# Variants of a minibinder against a DRBM domain-containing protein

Target, DRBM domain-containing protein: MSRPTVVTVTETPRNPGSYEVNVERDGKMVVGRARAGSDPGAAAAKAMQMAMEWGSPNYVILGSNKVLAFIPEQLRVKM

Starting minibinder: MSEKERKKAIALAMFKAYLKIAKEQGKSTSEGIAQAIEIAREWSPEVAEIYEEMGKRKPEKLEDIEEIYEEIMR

The two are predicted to dock like this:
Amino acid sequence: MSRPTVVTVTETPRNPGSYEVNVERDGKMVVGRARAGSDPGAAAAKAMQMAMEWGSPNYVILGSNKVLAFIPEQLRVKM
Amino acid sequence: MSEKERKKAIALAMFKAYLKIAKEQGKSTSEGIAQAIEIAREWSPEVAEIYEEMGKRKPEKLEDIEEIYEEIMR
């Protein structure tokens, strides 16, 4: 198995300016629409937490550039 | 980077993000540290312990955080 866990942090469609995190592992949604607040830094912290909890052996963090700016580039991907 | 090193690097990055957010909200560094500890206790006692040790060293600014982190992790 070599597919990475995908952590996606995006603005909530109904409420722009609020963030949600989704986590997909092995084609399954293991975390769905977890509320991450309206602060991009707080959302980034939640995304990194999800990578820590679900991201073994491999992960990628994708999503809003405002949120990704808080995540060091070397931590956004583990291959 | 080992899995252990990555987990520590993530914990550090999260701590710095919490402190930067607190500063932008007009909170003191001490208030930011307390908040980070409280959040970490909800999902990882190990990470919360790291943050508690960093707080005992009384960092005054974000630049101090990396030095303290390396001291704790040695």
């Amino acid at each position: 198995m070599s597919r990475p866990t995908v952590v996606t942090v995006t603005e909530t469609p109904r409420n722009p300016g609020s963030y949600e995190v989704n986590v997909e592992r092995d084609g399954k949604m293991v975390v769905g629409r977890a509320r991450a607040g309206s602060d991009p830094g707080a959302a980034a912290a939640k995304a990194m937490q999800m990578a820590m909890e679900w991201g073994s052996p491999n992960y990628v963090i994708l999503g809003s550039n405002k949120v990704l700016a808080f995540i060091p580039e070397q931590l956004r991907v583990k291959m | 980077m080992s899995e252990k090193e990555r987990k520590k690097a993530i914990a550090l990055a999260m701590f710095k993000a919490y402190l930067k957010i607190a500063k932008e909200q007009g909170k003191s560094t001490s208030e930011g540290i307390a908040q980070a500890i409280e959040i970490a206790r909800e999902w990882s006692p190990e990470v919360a312990e790291i943050y508690e040790e960093m707080g005992k060293r009384k960092p005054e600014k974000l630049e101090d955080i990396e030095e303290i982190y390396e001291e704790i992790m040695r």

All structures and binding outcomes described here are computed predictions, not measurements.

## Round 1: M14W and W43L

In the computational screen, M14W with W43L is predicted to weaken binding relative to the starting design, which serves as the initial baseline. Binder M14, in helix 1, lies against target A45, M48 and Q49, while binder W43, in helix 2, covers target Q49 and M52. The variant has no reliable modelled placement. Crowding at position 14 and lost aromatic surface at 43 are both plausible causes.

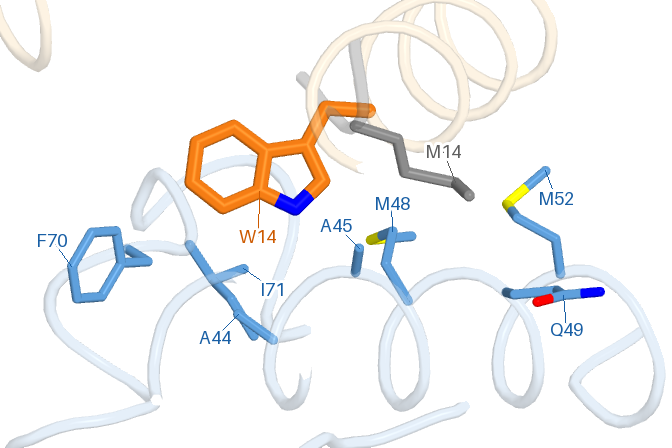
Binder swap M14W beside target A45, M48, Q49 and M52, with the old side chain in gray, the new one in orange and target residues in blue. Dashes in these pictures mark polar contacts in a single prediction; only those that persist from model to model count as bonds in the text.

## Round 2: M14L and I21K

The expected effect of M14L and I21K on affinity is detrimental. In the baseline, binder I21 rests on target D39, G41 and A42. Lysine could in principle pair with the aspartate, but the variant yields no dependable pose to support this. Its charge may suit the small glycine and alanine poorly, and branched leucine may fit position 14 less well than flexible methionine.

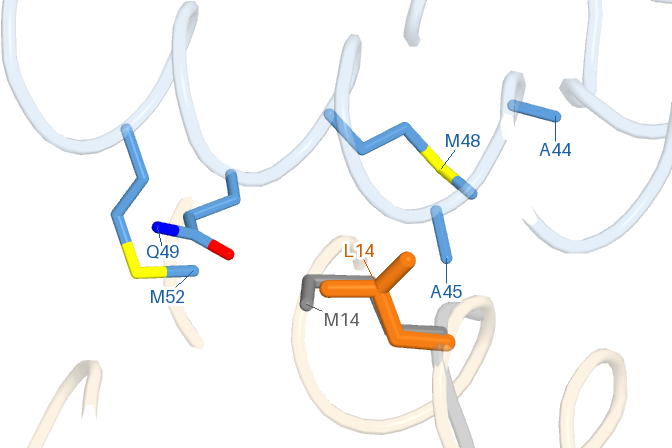
Binder swap M14L, overlaid on the baseline pose, with target A45, M48 and Q49.

## Round 3: I10K and G32A

With I10K and G32A in place, the binder is predicted to underperform the baseline. Binder I10 occupies a hydrophobic patch formed by target M48, M52 and L75, whereas binder G32, in helix 2, makes no lasting target contact. The variant's binding mode is unresolved. Burying a charge in that patch is the likelier problem, although an effect of alanine on the fold cannot be excluded.

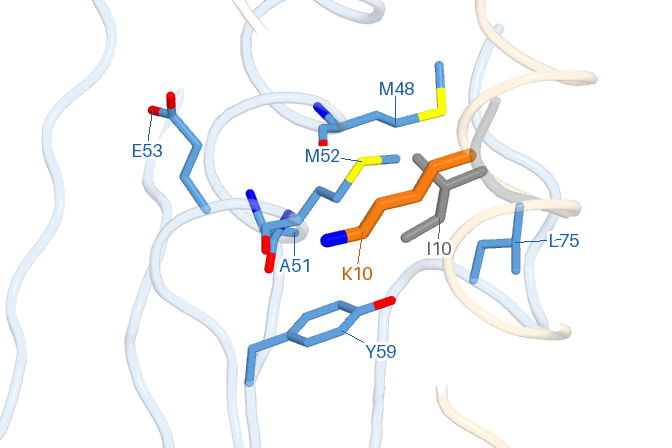
Binder swap I10K, superimposed on the baseline pose, with target M48, M52 and L75.

## Round 4: M14E and I21V

In the variant carrying M14E and I21V, modelled recognition of the target is poorer than in the baseline. Glutamate puts a negative charge where methionine meets nonpolar target A45 and M48, and valine shortens the side chain facing target D39, G41 and A42. Either could loosen the hold of helix 1, but no trustworthy complex is available to distinguish them.

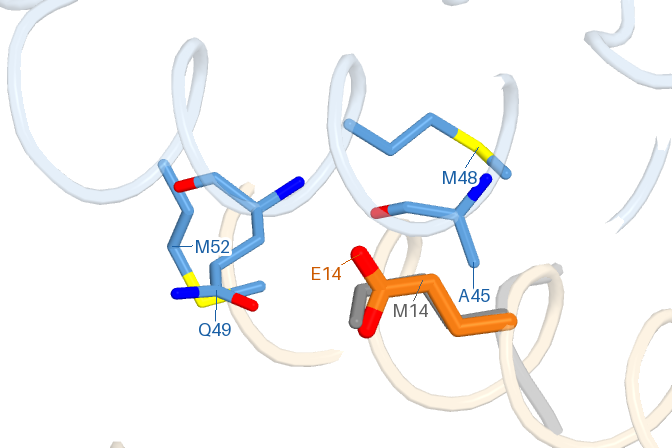
Binder swap M14E, laid onto the baseline pose, with target A45, M48, Q49 and M52.

## Round 5: M14L and Q25E

With M14L and Q25E, the computed association with the target seems to deteriorate. Binder Q25, in helix 1, has no persistent partner on the target, so suspicion falls on the loss of methionine's fit against target A45, M48 and Q49. That remains an inference, because the variant cannot be placed with confidence and the added negative charge may also matter.

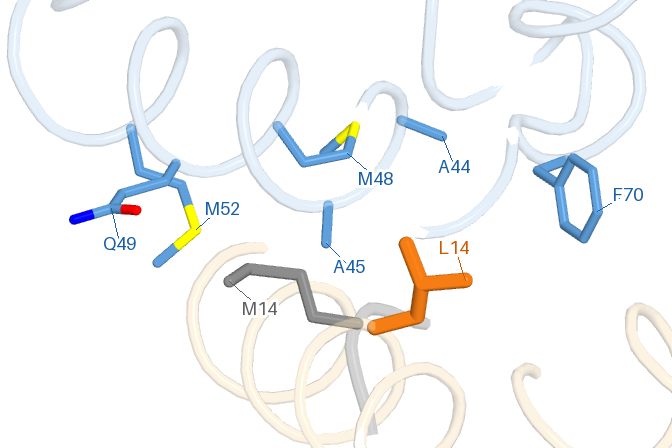
Binder swap M14L near target A45, M48, Q49 and F70.

## Round 6: M14Q and W43N

The mutant with M14Q and W43N is classified by prediction as affinity-reducing. Both swaps replace largely hydrophobic side chains with polar amides, at positions that together cover target A45, M48, Q49 and M52. No convincing pose emerges. Glutamine is close to methionine in length, but amides are costly to strip of water and probably make poor partners for the target's methionines.

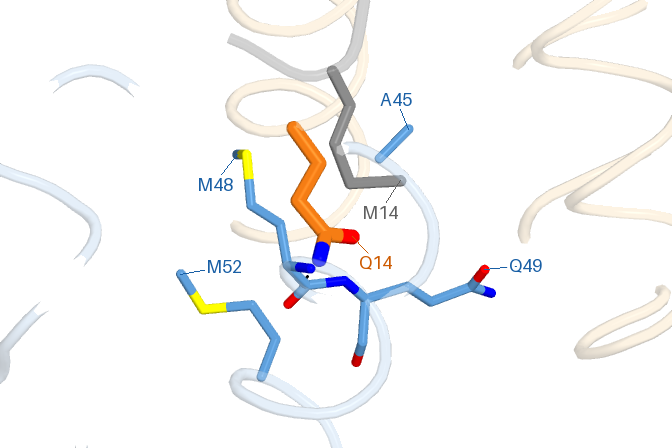
Binder swap M14Q with target A45, M48, Q49 and M52.

## Round 7: E3K and K7R

The screen predicts weaker binding for E3K with K7R. Both positions lie early in helix 1, where binder E3 only grazes target K78 and binder K7 only grazes target M52. Lysine at position 3 might repel target K78. However, the variant's placement is uncertain, and such marginal contacts do not firmly explain the result.

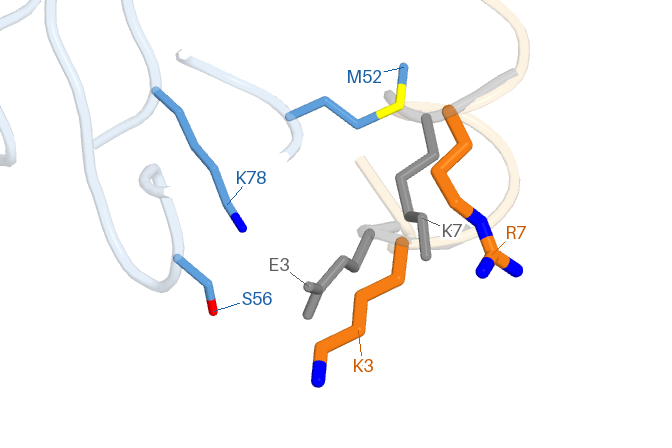
Binder swaps K7R and E3K, overlaid on the baseline pose, with target M52, S56 and K78.

## Round 8: E3Y and W43M

E3Y and W43M together have a detrimental effect on predicted affinity. Tyrosine removes a negative charge near target K78, and methionine replaces the broad ring lying over target Q49 and M52. The model does not settle on a bound arrangement. Leucine, asparagine and methionine at position 43 all appear in poorer variants, which suggests that the ring matters, though each comes with a second swap.

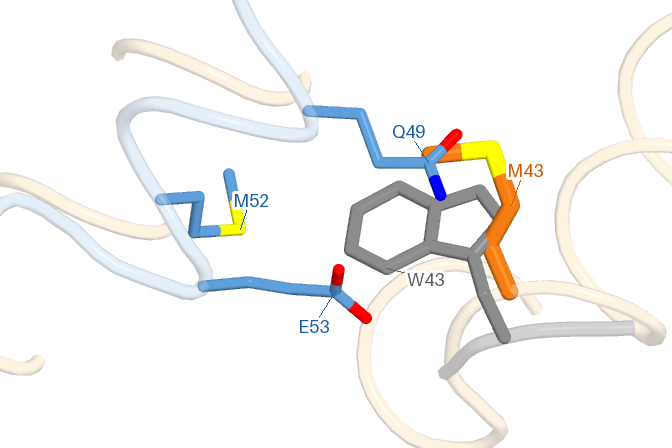
Binder swap W43M, superimposed on the baseline pose, with target Q49, M52 and E53.

## Round 9: I10L and A17L

With I10L and A17L in place, the binder is predicted to outperform the baseline by a wide margin. Binder L10 keeps the same target partners as isoleucine: M48, M52 and L75. At position 17 in helix 1, alanine scarcely reaches target G41, whereas leucine sits against G41, A44, A45 and F70. Elsewhere, binder W43 gains contact with target E53, and binder V47 with target M52.

The small residues on this target helix probably leave space that a larger hydrophobic side chain can fill, although neither swap is tested alone. Both are carried forward into the new baseline.

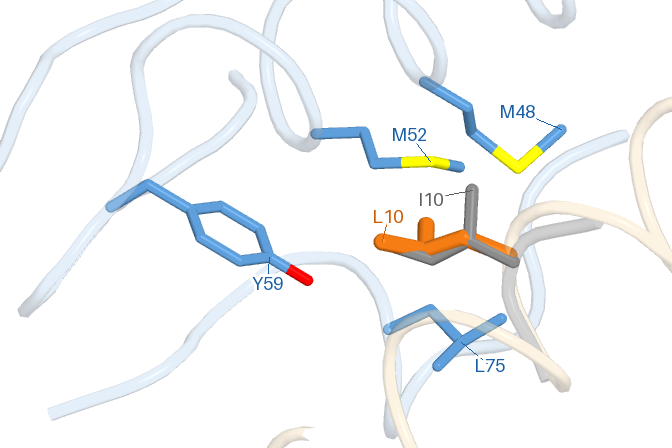
Binder swap I10L with target M48, M52, Y59 and L75.

## Round 10: M14L and V47Y

In the M14L and V47Y variant, predicted recognition is far poorer than in the new baseline. Binder L14 retains target A45 and M48 but loses Q49, while Y47, in helix 3, contacts target M52 just as valine does. Binder R6, A13 and L17 also lose their packing against target Y59, M48 and G41, respectively. These scattered losses suggest that one or both swaps disturb the seating of helix 1.

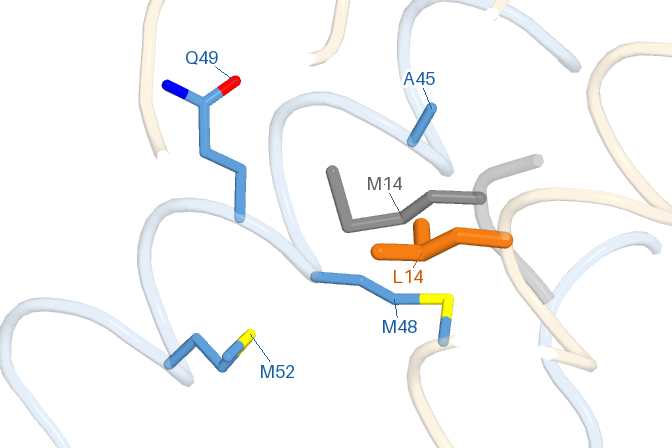
Binder swap M14L with target A45, M48, Q49 and M52.

## Round 11: R6I and M73W

With R6I and M73W, the modelled association seems to deteriorate sharply. Binder R6, in helix 1, hydrogen-bonds to target Y59 and the backbone of Q74 and V77, and lies alongside Y59 and K78. An isoleucine side chain cannot form those bonds. Binder M73, in helix 4, touches target Q74 and L75, where tryptophan may be too bulky. Without a credible pose for the variant, both explanations stay open.

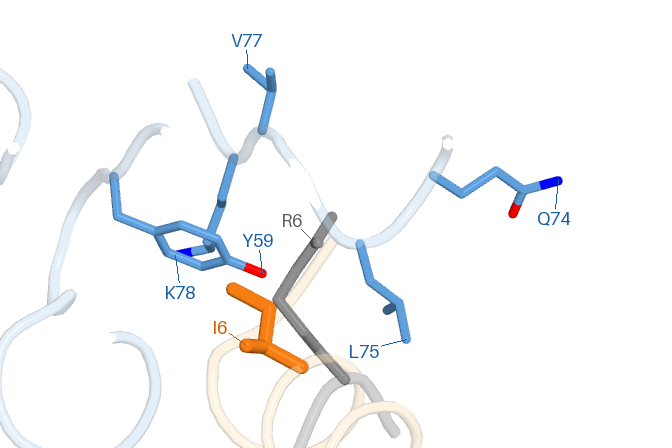
Binder swap R6I, laid onto the baseline pose, with target Y59, Q74, V77 and K78.

## Round 12: L10K and I21V

The prediction classifies the L10K and I21V mutant as strongly affinity-reducing. The binder adopts a different pose. Position 10 leaves target M48, M52 and L75, and its lysine only brushes target D39. Position 21 moves from target A42 to M52 and L75. This rearrangement is consistent with the hydrophobic patch rejecting a charge and accepting another nonpolar side chain in its place.

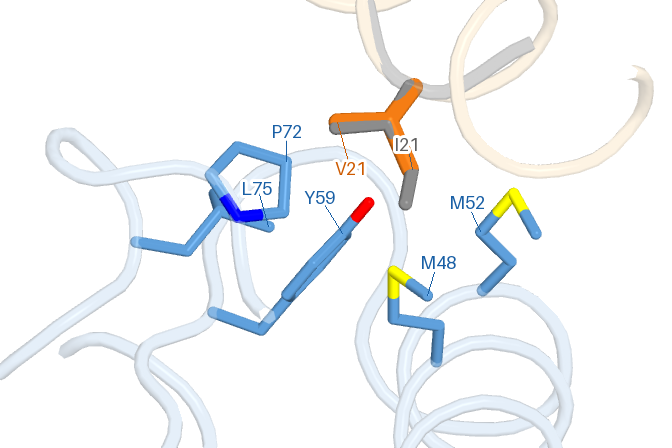
Binder swap I21V, with the earlier binder laid onto the new pose, near target M48, M52 and L75.

## Round 13: E3Q and V47W

In the screen, E3Q with V47W is predicted to weaken binding greatly. Binder Q3 turns a glancing contact with target S56 into a hydrogen bond, but W47 engages target M52 less than valine does. The pose shifts, and binder R6 loses its hydrogen bond to target Y59 while binder W43 parts from target E53. Tryptophan's bulk may drive the shift. Neither the new bond nor the separation of binder E24 from like-charged target D39 appears to compensate.

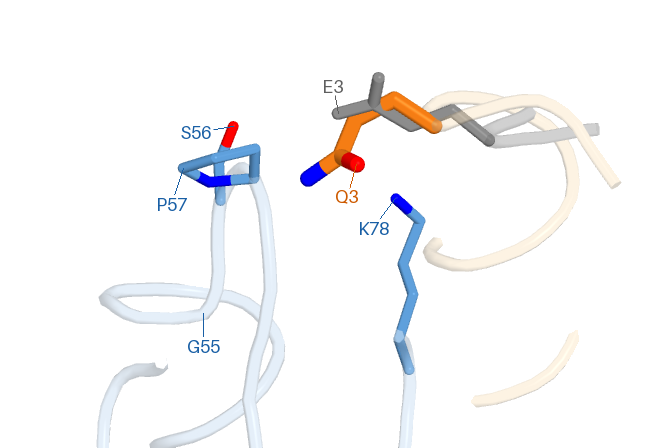
Binder swap E3Q with target G55, S56, P57 and K78.

## Round 14: G55A and L62K

The computed effect of G55A and L62K on affinity is detrimental. Binder positions 55, in helix 3, and 62, in helix 4, make no sustained target contact before or after the swaps, so the contacts do not explain the result. An indirect effect on the binder's own fold is possible.

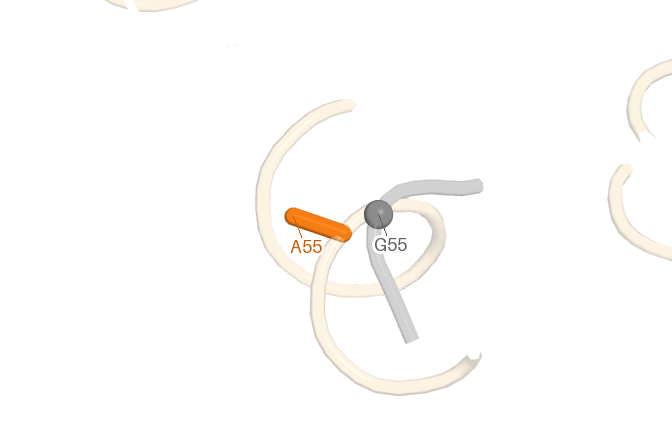
Binder swap G55A, with no target residue near enough to be drawn.

## Round 15: A11I and L17I

With A11I and L17I in place, the binder is expected to outperform the baseline. At position 11 in helix 1, isoleucine rests against target M52, which alanine hardly reaches. Binder I17 keeps target G41 and A45 but gives up A44 and F70. Binder M1 gains target Q74 and binder I21 gains target D39, while binder V47 loses target M52.

Better coverage of target M52 from helix 1 may outweigh the narrower footprint at position 17, but the two contributions are not separated. Both swaps join the baseline.

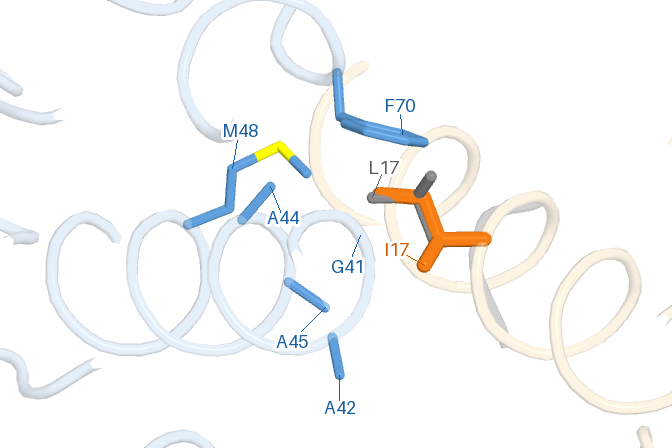
Binder swap L17I with target G41, A44, A45 and F70.

## Round 16: L10K and I17L

In the variant with L10K and I17L, computed recognition is far poorer than in the updated baseline, and no well-defined complex results. Leucine at position 17, facing target G41 and A45, is already accommodated in round 9. The more probable cause is therefore lysine facing target M48, M52 and L75, in agreement with rounds 3 and 12.

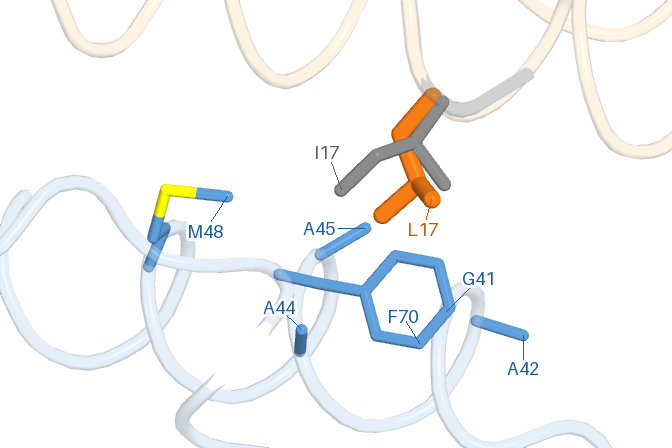
Binder swap I17L, overlaid on the baseline pose, with target G41, A44, A45 and F70.

## Round 17: M14L and I17P

With M14L and I17P, the predicted association seems to deteriorate severely. Binder M14 and I17 together cover target G41, A45, M48 and Q49, and the variant cannot be positioned reliably. Proline lacks the backbone amide hydrogen that a regular helix needs and may bend helix 1 within the binding face. M14L, present only in poorer variants, may add to the damage.

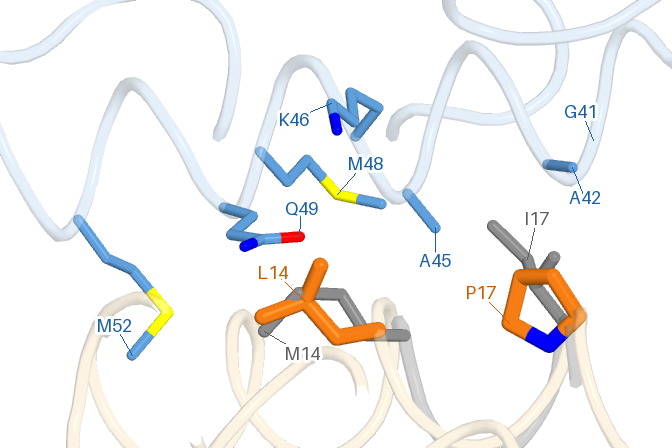
Binder swaps M14L and I17P with target G41, A45, M48 and Q49.

## Round 18: Y18I and W43Y

The Y18I and W43Y mutant is classified computationally as strongly affinity-reducing. The pose shifts, taking binder position 18, in helix 1, from target A45 to L75. Position 43 leaves target Q49, M52 and E53 for F70 and P72, where the tyrosine hydrogen-bonds to the F70 backbone. Binder M1 loses target Q74 and L75, and binder R6 loses its bond to the target Q74 backbone. One or both original aromatic residues probably help keep the binder in register.

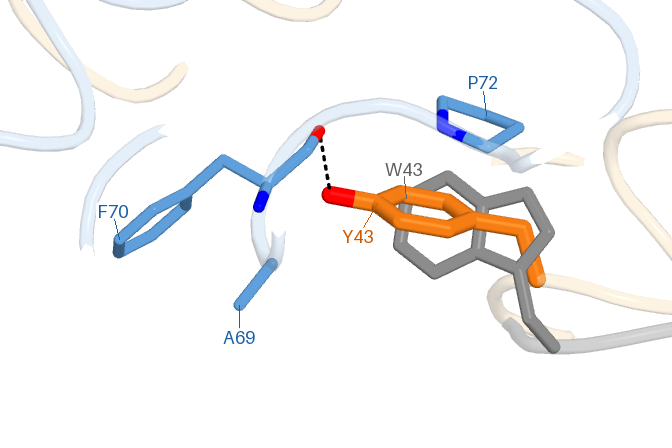
Binder swap W43Y, with the earlier binder laid onto the new pose, near target A69, F70 and P72.

## Round 19: L10V and I21V

The screen predicts much weaker binding for L10V with I21V. Binder V10 still touches target M52 and L75 but no longer reaches M48. Binder V21 keeps target D39 and exchanges A42 for G41, and binder W43 loses target E53. Both swaps preserve hydrophobic character while removing a carbon, which suggests that reach also matters at one or both sites.

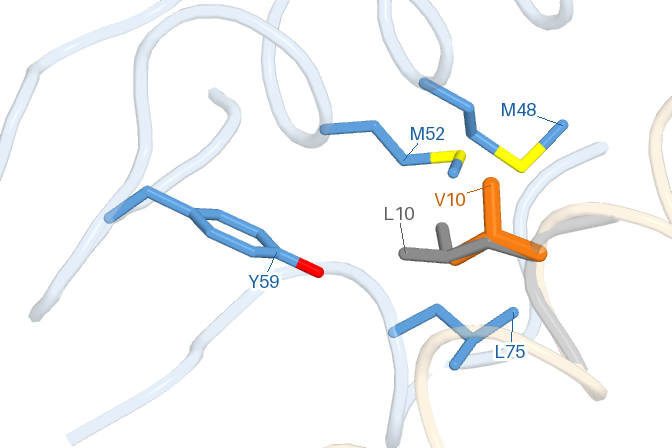
Binder swap L10V with target M48, M52, Y59 and L75.

## Best design

The best design is the baseline from round 15. It differs from the starting sequence by I10L, A11I and A17I and is predicted to bind far better, with a confidently modelled interface.

Final sequence: MSEKERKKALILAMFKIYLKIAKEQGKSTSEGIAQAIEIAREWSPEVAEIYEEMGKRKPEKLEDIEEIYEEIMR

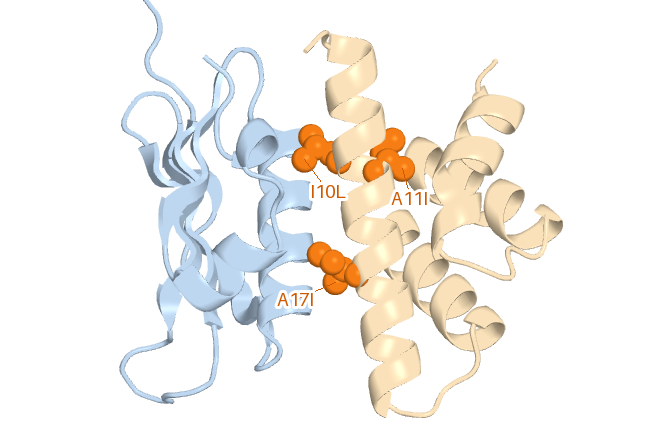
The whole final complex, with the target in pale blue, the binder in pale orange and the side chains that differ from the start as orange spheres.

## What this target wants from a binder

The predictions favor a binder helix whose hydrophobic face follows target G41, A45, M48 and M52 and extends to L75. Binder position 10 is best served by a nonpolar residue long enough to reach target M48, M52 and L75, such as leucine, and position 14 by methionine spanning target A45, M48 and Q49. The preferred designs have leucine or isoleucine rather than alanine at position 17, and the best adds isoleucine at 11 against target M52. Binder A9, A13, Y18 and I21 complete this face.

Around that core, the predictions favor arginine at binder position 6, hydrogen-bonded to target Y59 and the backbone of Q74 and V77, and tryptophan at 43 across target Q49, M52 and E53. In the best model, binder E3 also forms a salt bridge with target K78.

The predictions disfavor charged or polar residues at binder positions 10 and 14, valine at 10 or 21, proline in the contact helix, large aromatics at 47, and the tested replacements of R6, M14 and W43. A new hydrogen bond does not appear to repay a displaced pose. Because every round pairs two swaps, these preferences for individual positions remain inferences.